The starting design was an antibody Fv modelled against an acyl carrier protein from Actinomycetes.

Target sequence: MPTERVLVDEEILSRLLDIAYDVLGIECDPQGNFFEYGDSLAATQMCSLATNRHGWNITARDVFAWESFTLLAGAIERDEAEREALERKRET

Starting design: VH: QVQLVQSGAEVKKPGASVKVSCKASGYTFTDSLINWMRQAPGQGLEWMGWIHPYTRVKTYADKFQGRVTFTLDTSISTAYMELSRLRSDDTAVYYCARERAVTTEYGLNYWGQGTLVTVSS VL: DVVMTQSPLSLPVTLGQPASISCRSSQSLDDLNGNTFLHWYLQKPGQSPQLLIYLVSNRASGVPDRFSGSGSGTDFTLKISRVEAEDVGVYYCMQSNGFPDTFGQGTKLEIK

This is the structural model for those sequences.
């Protein structure tokens, strides 16, 4: 298990928590696991909103595997940075 | 470059256990799931489960629940699969594969070379 | 378990001709948001499997554009527009929508 708190973009984390609120109707702990609050259907709904609102292509498996909103937000941040780098490479 | 290197072939007797290693290089080990599959001689692929190297979340296919254990040593970027109470029908090539855990490309995009486990008396 | 059924199981093809492989699942592979978790792998003789197509129709990095995938729901197709010698091997469809992940039984493509 990681022993340090992961620092993440507060905006990405805030947007994830807003989505979770819209799906579940509750304010989730950022260090909490989505599946402490919802099921796989709710996780799929969260992933749909993530795509529609922010262009994040996450799946219910990602939500399950990363466990916490903070860790998932970090994974999204790293993925977006990599995607942007690949897009610039193709354009040049 | 991304590479998954597995431990060498093993011969085991029924009732024993086997532990296959999978050493990853060329990427951040903790960012991607490691999946395990097997392939009996002349047969198709069978999924066994996955482990997340950062969170240690793991899932085993029901068929293997109770006999398979996935473990890790993140200090050497290595995943392990241990299968216990071996039977002759566990004879197979065992594969580890990286699943990209972020969304740029789905699927099992890099595979180890395979480890033949032969279970015979 | 979601059963994946491929046809044909053996596919002899003349070099330069098209090839088509069917994969059917015992239940829909669409999630509630329209994603379809169907993937294709090629295992060349003596090699580990390699990813060809993910999410029905997306070619993996380095896969030639003569490979294409299509389908939805329970019916899926992999097509090779012009078969080359390097395309020989066993093709597997795989679903990751339902637990457990499952593979089709494989289609062996050979040059006749």
């Amino acid at each position: 298990m990681p022993t340090e708190r992961v620092l993440v973009d507060e905006e990405i984390l805030s947007r994830l928590l807003d989505i979770a609120y819209d799906v579940l109707g509750i304010e989730c702990d950022p260090q909490g696991n989505f599946f402490e609050y919802g099921d796989s259907l709710a996780a799929t709904q969260m992933c749909s909103l993530a795509t529609n609102r922010h262009g994040w292509n996450i799946t219910a498996r990602d939500v399950f595997a990363w466990e916490s909103f903070t860790l998932l937000a970090g994974a999204i941040e790293r993925d977006e940075a990599e995607r942007e780098a690949l897009e610039r490479k193709r354009e040049t | 470059q991304v590479q998954l290197v597995q431990s060498g072939a093993e011969v085991k007797k029924p009732g024993a256990s086997v532990k296959v290693s999978c050493k990853a290089s060329g990427y951040t080990f903790t960012d991607s799931l490691i999946n395990w599959m097997r392939q009996a001689p002349g047969q198709g692929l069978e999924w066994m489960g996955w482990i997340h190297p950062y969170t240690r979340v793991k899932t085993y296919a029901d068929k293997f629940q109770g006999r398979v254990t996935f473990t890790l040593d993140t200090s050497i970027s290595t995943a392990y699969m241990e299968l216990s109470r071996l039977r002759s029908d566990d004879t197979a090539v065992y594969y580890c594969a990286r699943e990209r855990a972020v969304t740029t490309e789905y699927g099992l995009n890099y595979w180890g070379q395979g480890t033949l486990v032969t279970v015979s008396s | 378990d979601v059963v994946m059924t491929q046809s044909p199981l053996s596919l002899p093809v003349t070099l330069g001709q098209p090839a088509s492989i069917s994969c059917r699942s015992s239940q829909s592979l669409d999630d509630l948001n329209g994603n379809t978790f169907l993937h294709w792998y090629l295992q060349k003789p003596g090699q580990s499997p390699q990813l060809l197509i993910y999410l029905v129709s997306n070619r993996a990095s380095g896969v030639p554009d003569r490979f294409s995938g299509s389908g939805s729901g329970t019916d899926f197709t992999l097509k090779i527009s012009r078969v080359e010698a390097e395309d020989v091997g066993v093709y597997y469809c795989m679903q990751s929508n339902g637990f457990p992940d499952t593979f089709g039984q494989g289609t062996k493509l050979e040059i006749k």

All structures and binding outcomes here were computed, not measured. Binder residues are marked HC (heavy chain) or LC (light chain), and numbering runs sequentially along each chain.

The Fv sat on a mostly helical surface. CDR-H2 covered the target's hydrophobic Phe64, Ala65, Trp66 and Leu71, while HC Glu99 and LC Asp101 formed salt bridges with target Arg61. CDR-H3 also reached target Asn57, Thr59, Asp79 and Glu82, and CDR-L1 lay along the helix bearing target Leu41, Thr44 and Ser48.

## HC Thr59→Tyr

HC Thr59, in CDR-H2, only grazed target Phe64. For this binder, mutation to tyrosine was predicted to hinder binding, and the baseline stood. The ring found no lasting partner. Elsewhere, HC Arg98 gained a salt bridge to target Glu82 and the HC Thr104 backbone a hydrogen bond to target Asn57, so the contacts did not explain the decline.

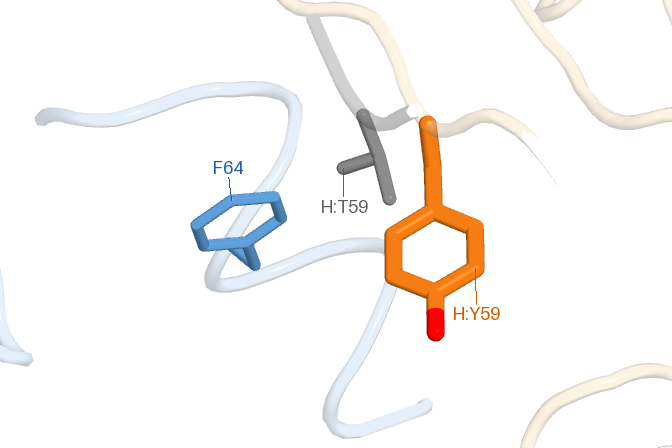
HC Thr59→Tyr near target Phe64, with the old side chain gray, the new one orange and the target's residues blue. Only one of the repeated predictions is pictured each time, with dashes for its possible hydrogen bonds; the text follows the consensus of the predictions, so the two can differ.

## HC Tyr106→Arg

In CDR-H3, HC Tyr106 hydrogen-bonded to the backbone of target Asn57 and rested against target Thr59. It was changed to arginine, and the predicted outcome was an improvement, making this mutant the baseline. Arginine kept the hydrogen bond and traded the packing for a salt bridge with target Asp62. HC Val102 also gained packing and a backbone hydrogen bond with that aspartate, and HC Thr103 bonded to target Asn57 backbone to backbone. The charge pair probably helped seat the whole loop.

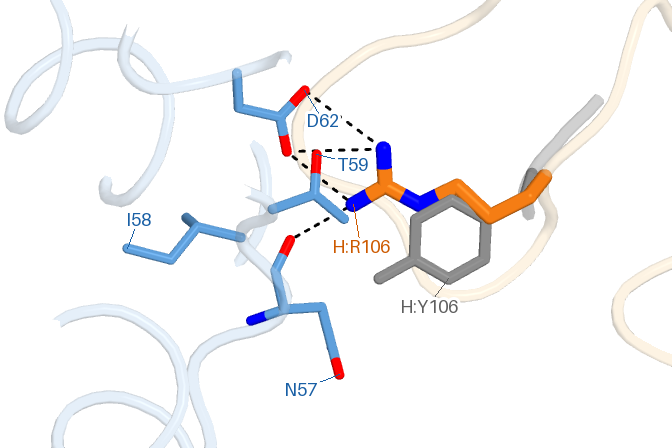
HC Tyr106→Arg with target Asn57, Ile58, Thr59 and Asp62.

## HC Thr55→Ile

HC Thr55, in CDR-H2, hydrogen-bonded to the backbone of target Ala65 and lay against target Trp66 and Glu67. The model suggested that isoleucine left affinity far lower than before, and the mutation was dropped. The mutant could not be placed reliably on the target. Isoleucine is branched like threonine but larger and without a hydroxyl, so a lost hydrogen bond or crowding may have been responsible.

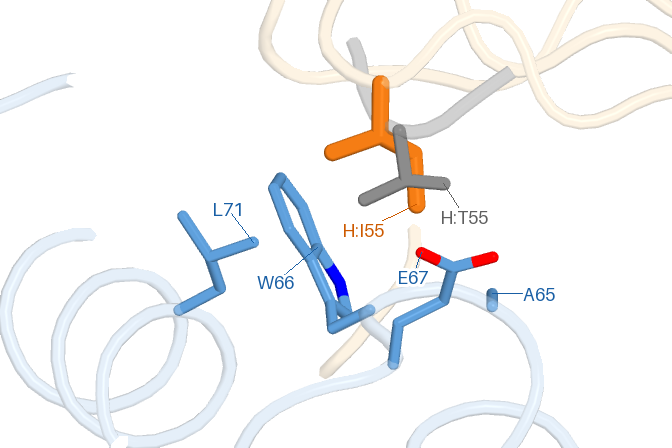
HC Thr55→Ile with target Ala65, Trp66, Glu67 and Leu71.

## HC Arg100→Pro

HC Arg100, in CDR-H3, formed a salt bridge with target Glu82. With proline there, the predicted interface was better than the baseline's, and the mutation was carried forward. Proline itself made no persistent contact. HC Thr103 gained a hydrogen bond to target Asp79, while packing was lost between HC Asp31 and target Arg78 and between HC Val102 and target Asp79. Because proline restricts the backbone, it may have favored a loop shape worth more than the salt bridge.

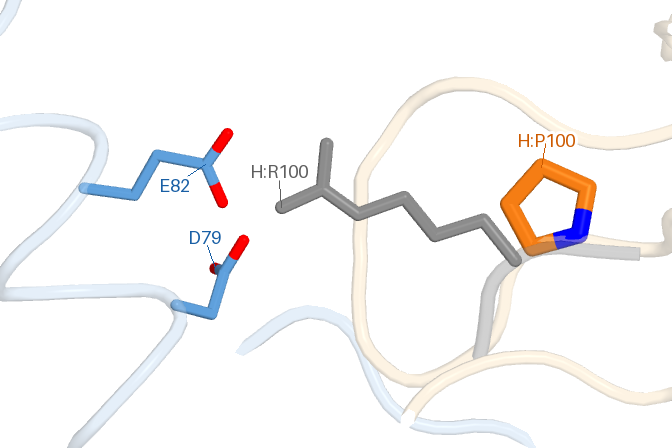
HC Arg100→Pro with target Asp79 and Glu82.

## HC Arg56→Trp

HC Arg56, in CDR-H2, leaned on target Met1. Tryptophan was predicted to be binding-neutral and was not adopted. It had no stable contact with the target, although HC Asp31 regained its packing against target Arg78. Chain ends are often mobile, so the original contact was probably worth little.

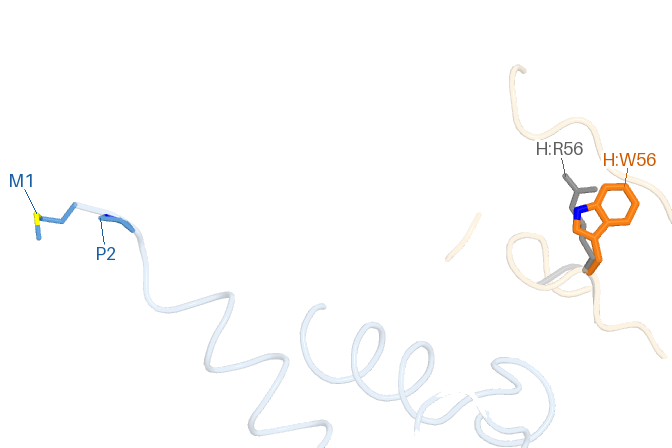
HC Arg56→Trp with target Met1 and Pro2.

## LC Leu32→Ser

LC Leu32, in CDR-L1, sat against target Leu41. It was replaced with serine, and predicted binding did not change, so leucine stayed. Serine merely brushed target Leu41 and Thr44, suggesting that this hydrophobic contact contributed little.

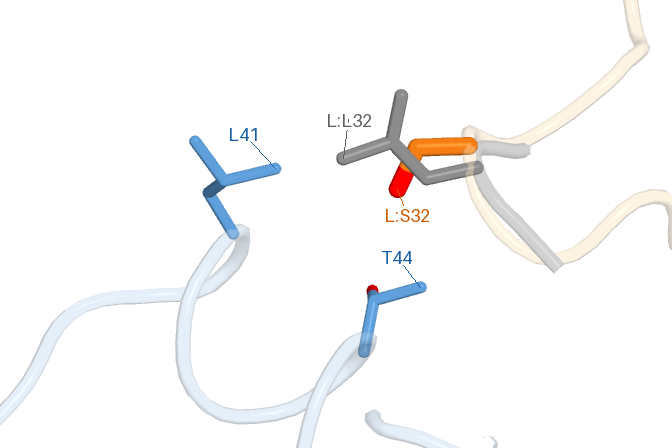
LC Leu32→Ser with target Leu41 and Thr44.

## HC Leu33→Glu

HC Leu33, in CDR-H1, packed against target Arg61. Glutamate left modelled affinity far lower than before, and the baseline was retained. No dependable binding orientation emerged. An acid beside arginine can look attractive, but target Arg61 already paired with HC Glu99 and LC Asp101. Another carboxylate may have repelled those acids or been costly to remove from water.

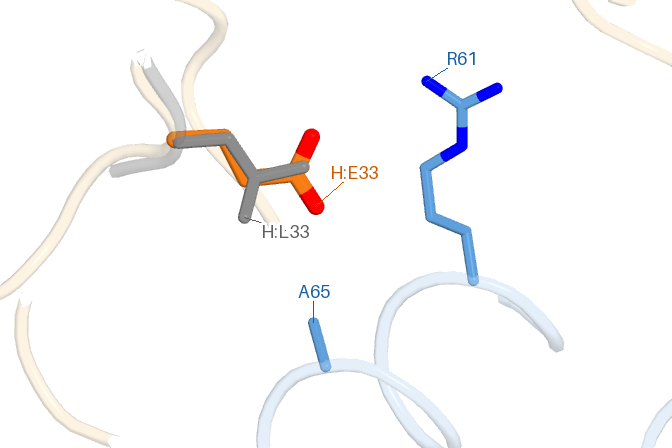
HC Leu33→Glu, laid onto the earlier design's pose, with target Arg61 and Ala65.

## HC Ala101→Leu

HC Ala101, in CDR-H3, scarcely reached target Asp62 and Trp66. The computed interface with leucine surpassed the baseline's, and this mutant took its place. Leucine packed against target Asp62, and HC Asp31 against target Arg78. HC Leu33 lost its contact with target Arg61, HC Val57 its contact with target Ala65, and HC Thr103 its hydrogen bond to target Asp79. The larger side chain probably filled enough empty space to outweigh those losses.

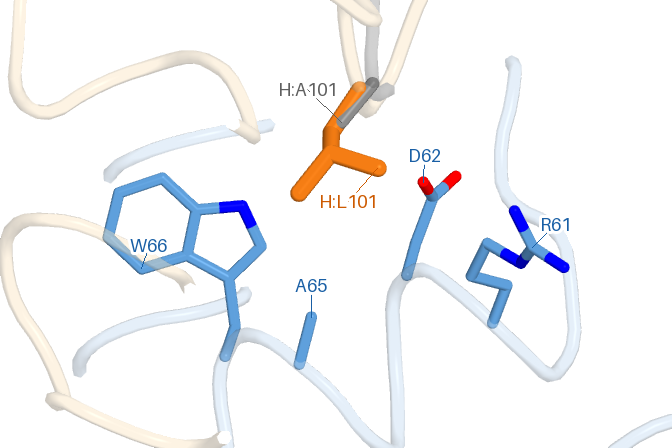
HC Ala101→Leu with target Arg61, Asp62, Ala65 and Trp66.

## HC Thr103→Asn

HC Thr103, in CDR-H3, shared a backbone-to-backbone hydrogen bond with target Asn57. Asparagine was neutral for predicted binding and was not kept. The bond survived, plausibly because it needed no side chain. HC Leu101 gained contact with target Trp66, HC Val102 with target Asp79, and the LC Ser96 backbone with target Arg61, while HC Trp50 lost its packing on that arginine.

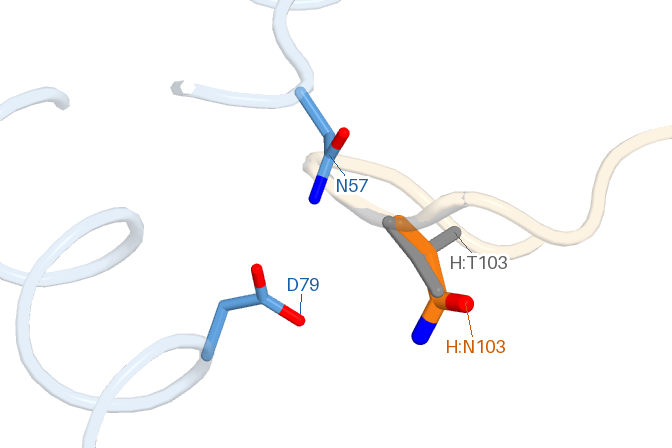
HC Thr103→Asn with target Asn57 and Asp79.

## HC Val57→Tyr

HC Val57, in CDR-H2, touched target Phe64 and Glu67. Tyrosine was substituted, and the predicted outcome was a decline, so valine remained. The ring kept only the contact with target Phe64. HC Thr55 gained packing on target Glu67 and HC Leu101 on target Trp66, but HC Trp50 lost target Arg61, and HC Thr55 lost its hydrogen bond to target Ala65. The bulky ring may have nudged the loop out of bonding position.

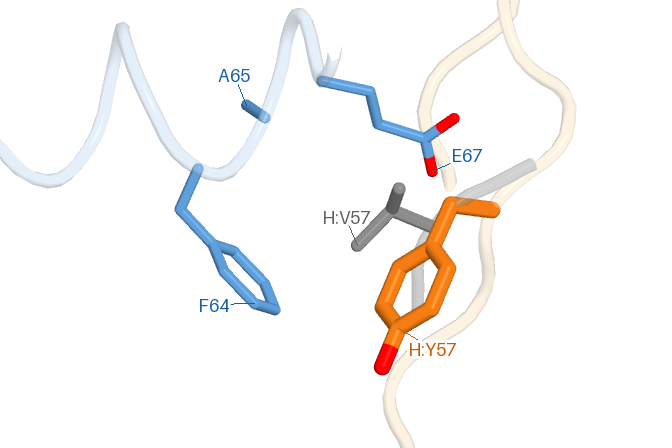
HC Val57→Tyr with target Phe64, Ala65 and Glu67.

## HC Glu99→Tyr

HC Glu99, in CDR-H3, met target Arg61 through both packing and a salt bridge. The model suggested that tyrosine left affinity where it was, and the baseline held. Tyrosine preserved only the packing. Target Arg61 also gained contact with HC Leu33 and a hydrogen bond to the LC Ser96 backbone, while parting from HC Trp50. These new interactions may have offset the missing charge pair.

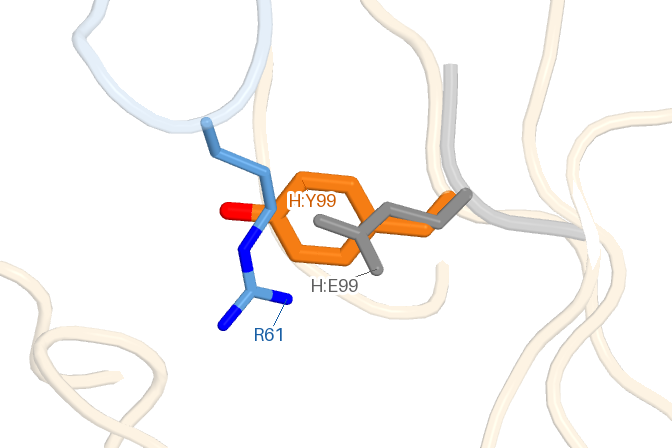
HC Glu99→Tyr with target Arg61.

## LC Asn33→Asp

LC Asn33, in CDR-L1, lay against target Ser48 and hydrogen-bonded to it. The predicted interface with aspartate was about equal to the baseline's, and asparagine stayed. Aspartate packed against target Thr44 and Ser48 without the hydrogen bond, suggesting that a similar shape was enough here.

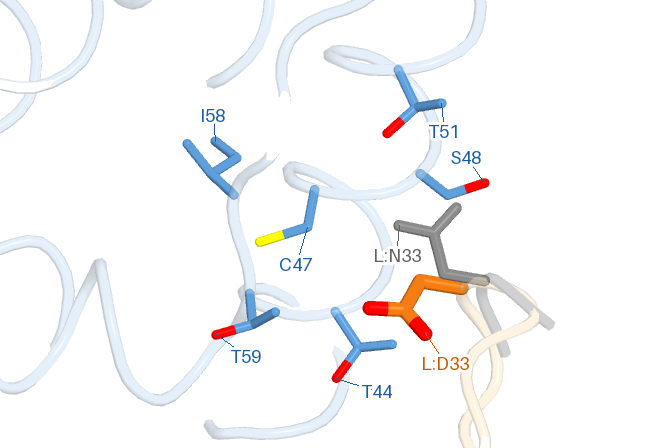
LC Asn33→Asp with target Thr44, Cys47, Ser48 and Thr51.

## HC Leu101→Gly

HC Leu101, in CDR-H3, rested on target Asp62. Glycine was predicted to hinder binding severely and was rejected. It hardly reached that aspartate, and HC Val102 lost its backbone hydrogen bond to the same residue. New packing of HC Leu33, HC Val102 and LC Leu32 on target Arg61, Asp79 and Gln45, respectively, did not compensate. Since leucine also outperformed alanine, bulk probably mattered here, and glycine may have loosened the loop as well.

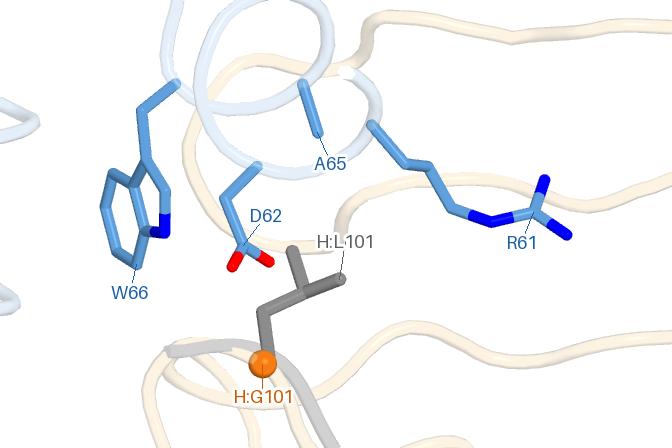
HC Leu101→Gly with target Arg61, Asp62, Ala65 and Trp66.

## HC Thr103→Gly

HC Thr103 still bonded through its backbone to that of target Asn57. It was mutated to glycine, and predicted binding was essentially unchanged, so threonine was retained. The bond persisted, while HC Leu101 gained packing on target Trp66 and HC Val102 on target Asp79. As with asparagine, the main chain appeared to do the work at this CDR-H3 position.

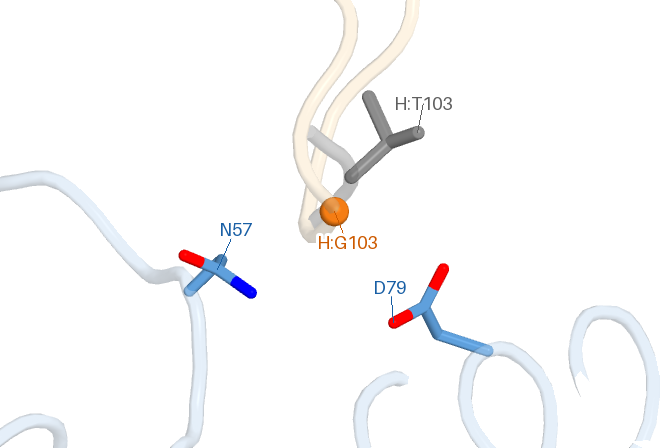
HC Thr103→Gly with target Asn57 and Asp79.

## HC Thr55→Lys

In the baseline's CDR-H2, HC Thr55 hydrogen-bonded to the backbone of target Ala65 and touched target Trp66. Lysine left modelled affinity far lower than before and was discarded. The prediction gave no trustworthy arrangement from which to read contacts. Lysine can donate hydrogen bonds, but its amine lies much farther out than threonine's hydroxyl. Together with the isoleucine mutant, this suggested a need for a short, well-placed donor.

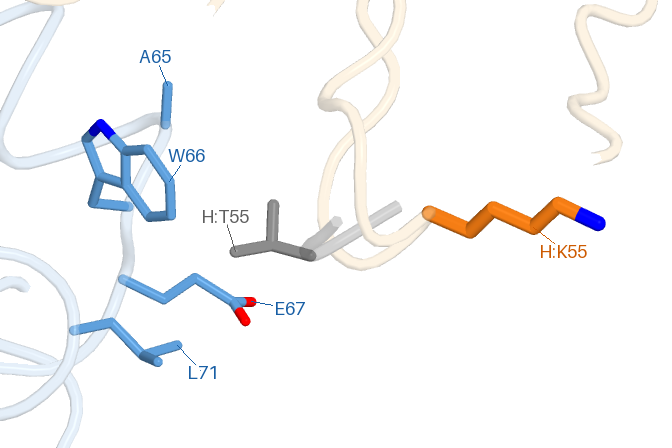
HC Thr55→Lys, laid onto the earlier design's pose, with target Ala65, Trp66, Glu67 and Leu71.

## The final design and what the target favored

The best design carried HC Tyr106→Arg, HC Arg100→Pro and HC Ala101→Leu, all in CDR-H3. Its predicted binding was far better than the starting design's, and its interface was modelled with confidence.

Final design: VH: QVQLVQSGAEVKKPGASVKVSCKASGYTFTDSLINWMRQAPGQGLEWMGWIHPYTRVKTYADKFQGRVTFTLDTSISTAYMELSRLRSDDTAVYYCAREPLVTTERGLNYWGQGTLVTVSS VL: DVVMTQSPLSLPVTLGQPASISCRSSQSLDDLNGNTFLHWYLQKPGQSPQLLIYLVSNRASGVPDRFSGSGSGTDFTLKISRVEAEDVGVYYCMQSNGFPDTFGQGTKLEIK

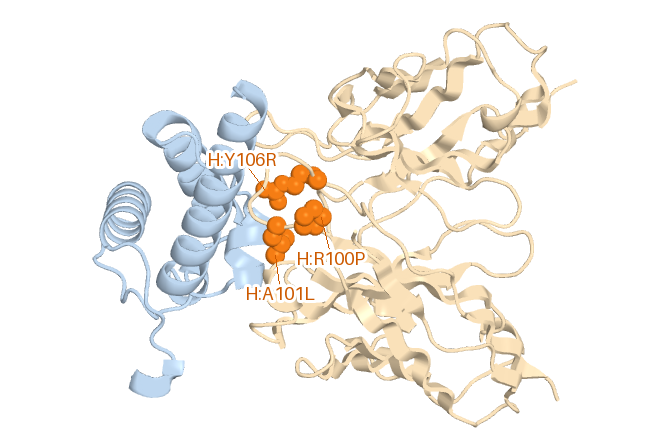
The whole final complex, with the target pale blue, the binder pale orange and the side chains that differ from the start as orange spheres.

The predictions favored a CDR-H3 fitted closely around target Asp62, with a positive charge from HC Arg106, hydrophobic bulk from HC Leu101 and, probably, backbone restraint from HC Pro100. HC Val102 bonded to that aspartate through its backbone and nestled among target Ile58, Ala75 and Ile76. HC Thr103 held target Asn57 by its main chain, and its side chain could vary.

Over the hydrophobic patch, the favored design kept the rings of HC Trp50, His52 and Tyr54, although these were never varied, along with compact HC Val57 and the small hydroxyl-bearing HC Thr55. Acids met the target's arginines: HC Asp31 paired with target Arg78, and HC Glu99 and LC Asp101 with target Arg61. Tyrosine could stand in for HC Glu99, and LC Leu32 and LC Asn33 each tolerated the substitution tried.

The predictions argued most strongly against larger side chains lacking the hydroxyl at HC 55, glycine at HC 101 and an extra acid at HC 33, and also disfavored tyrosine at HC 57 or HC 59.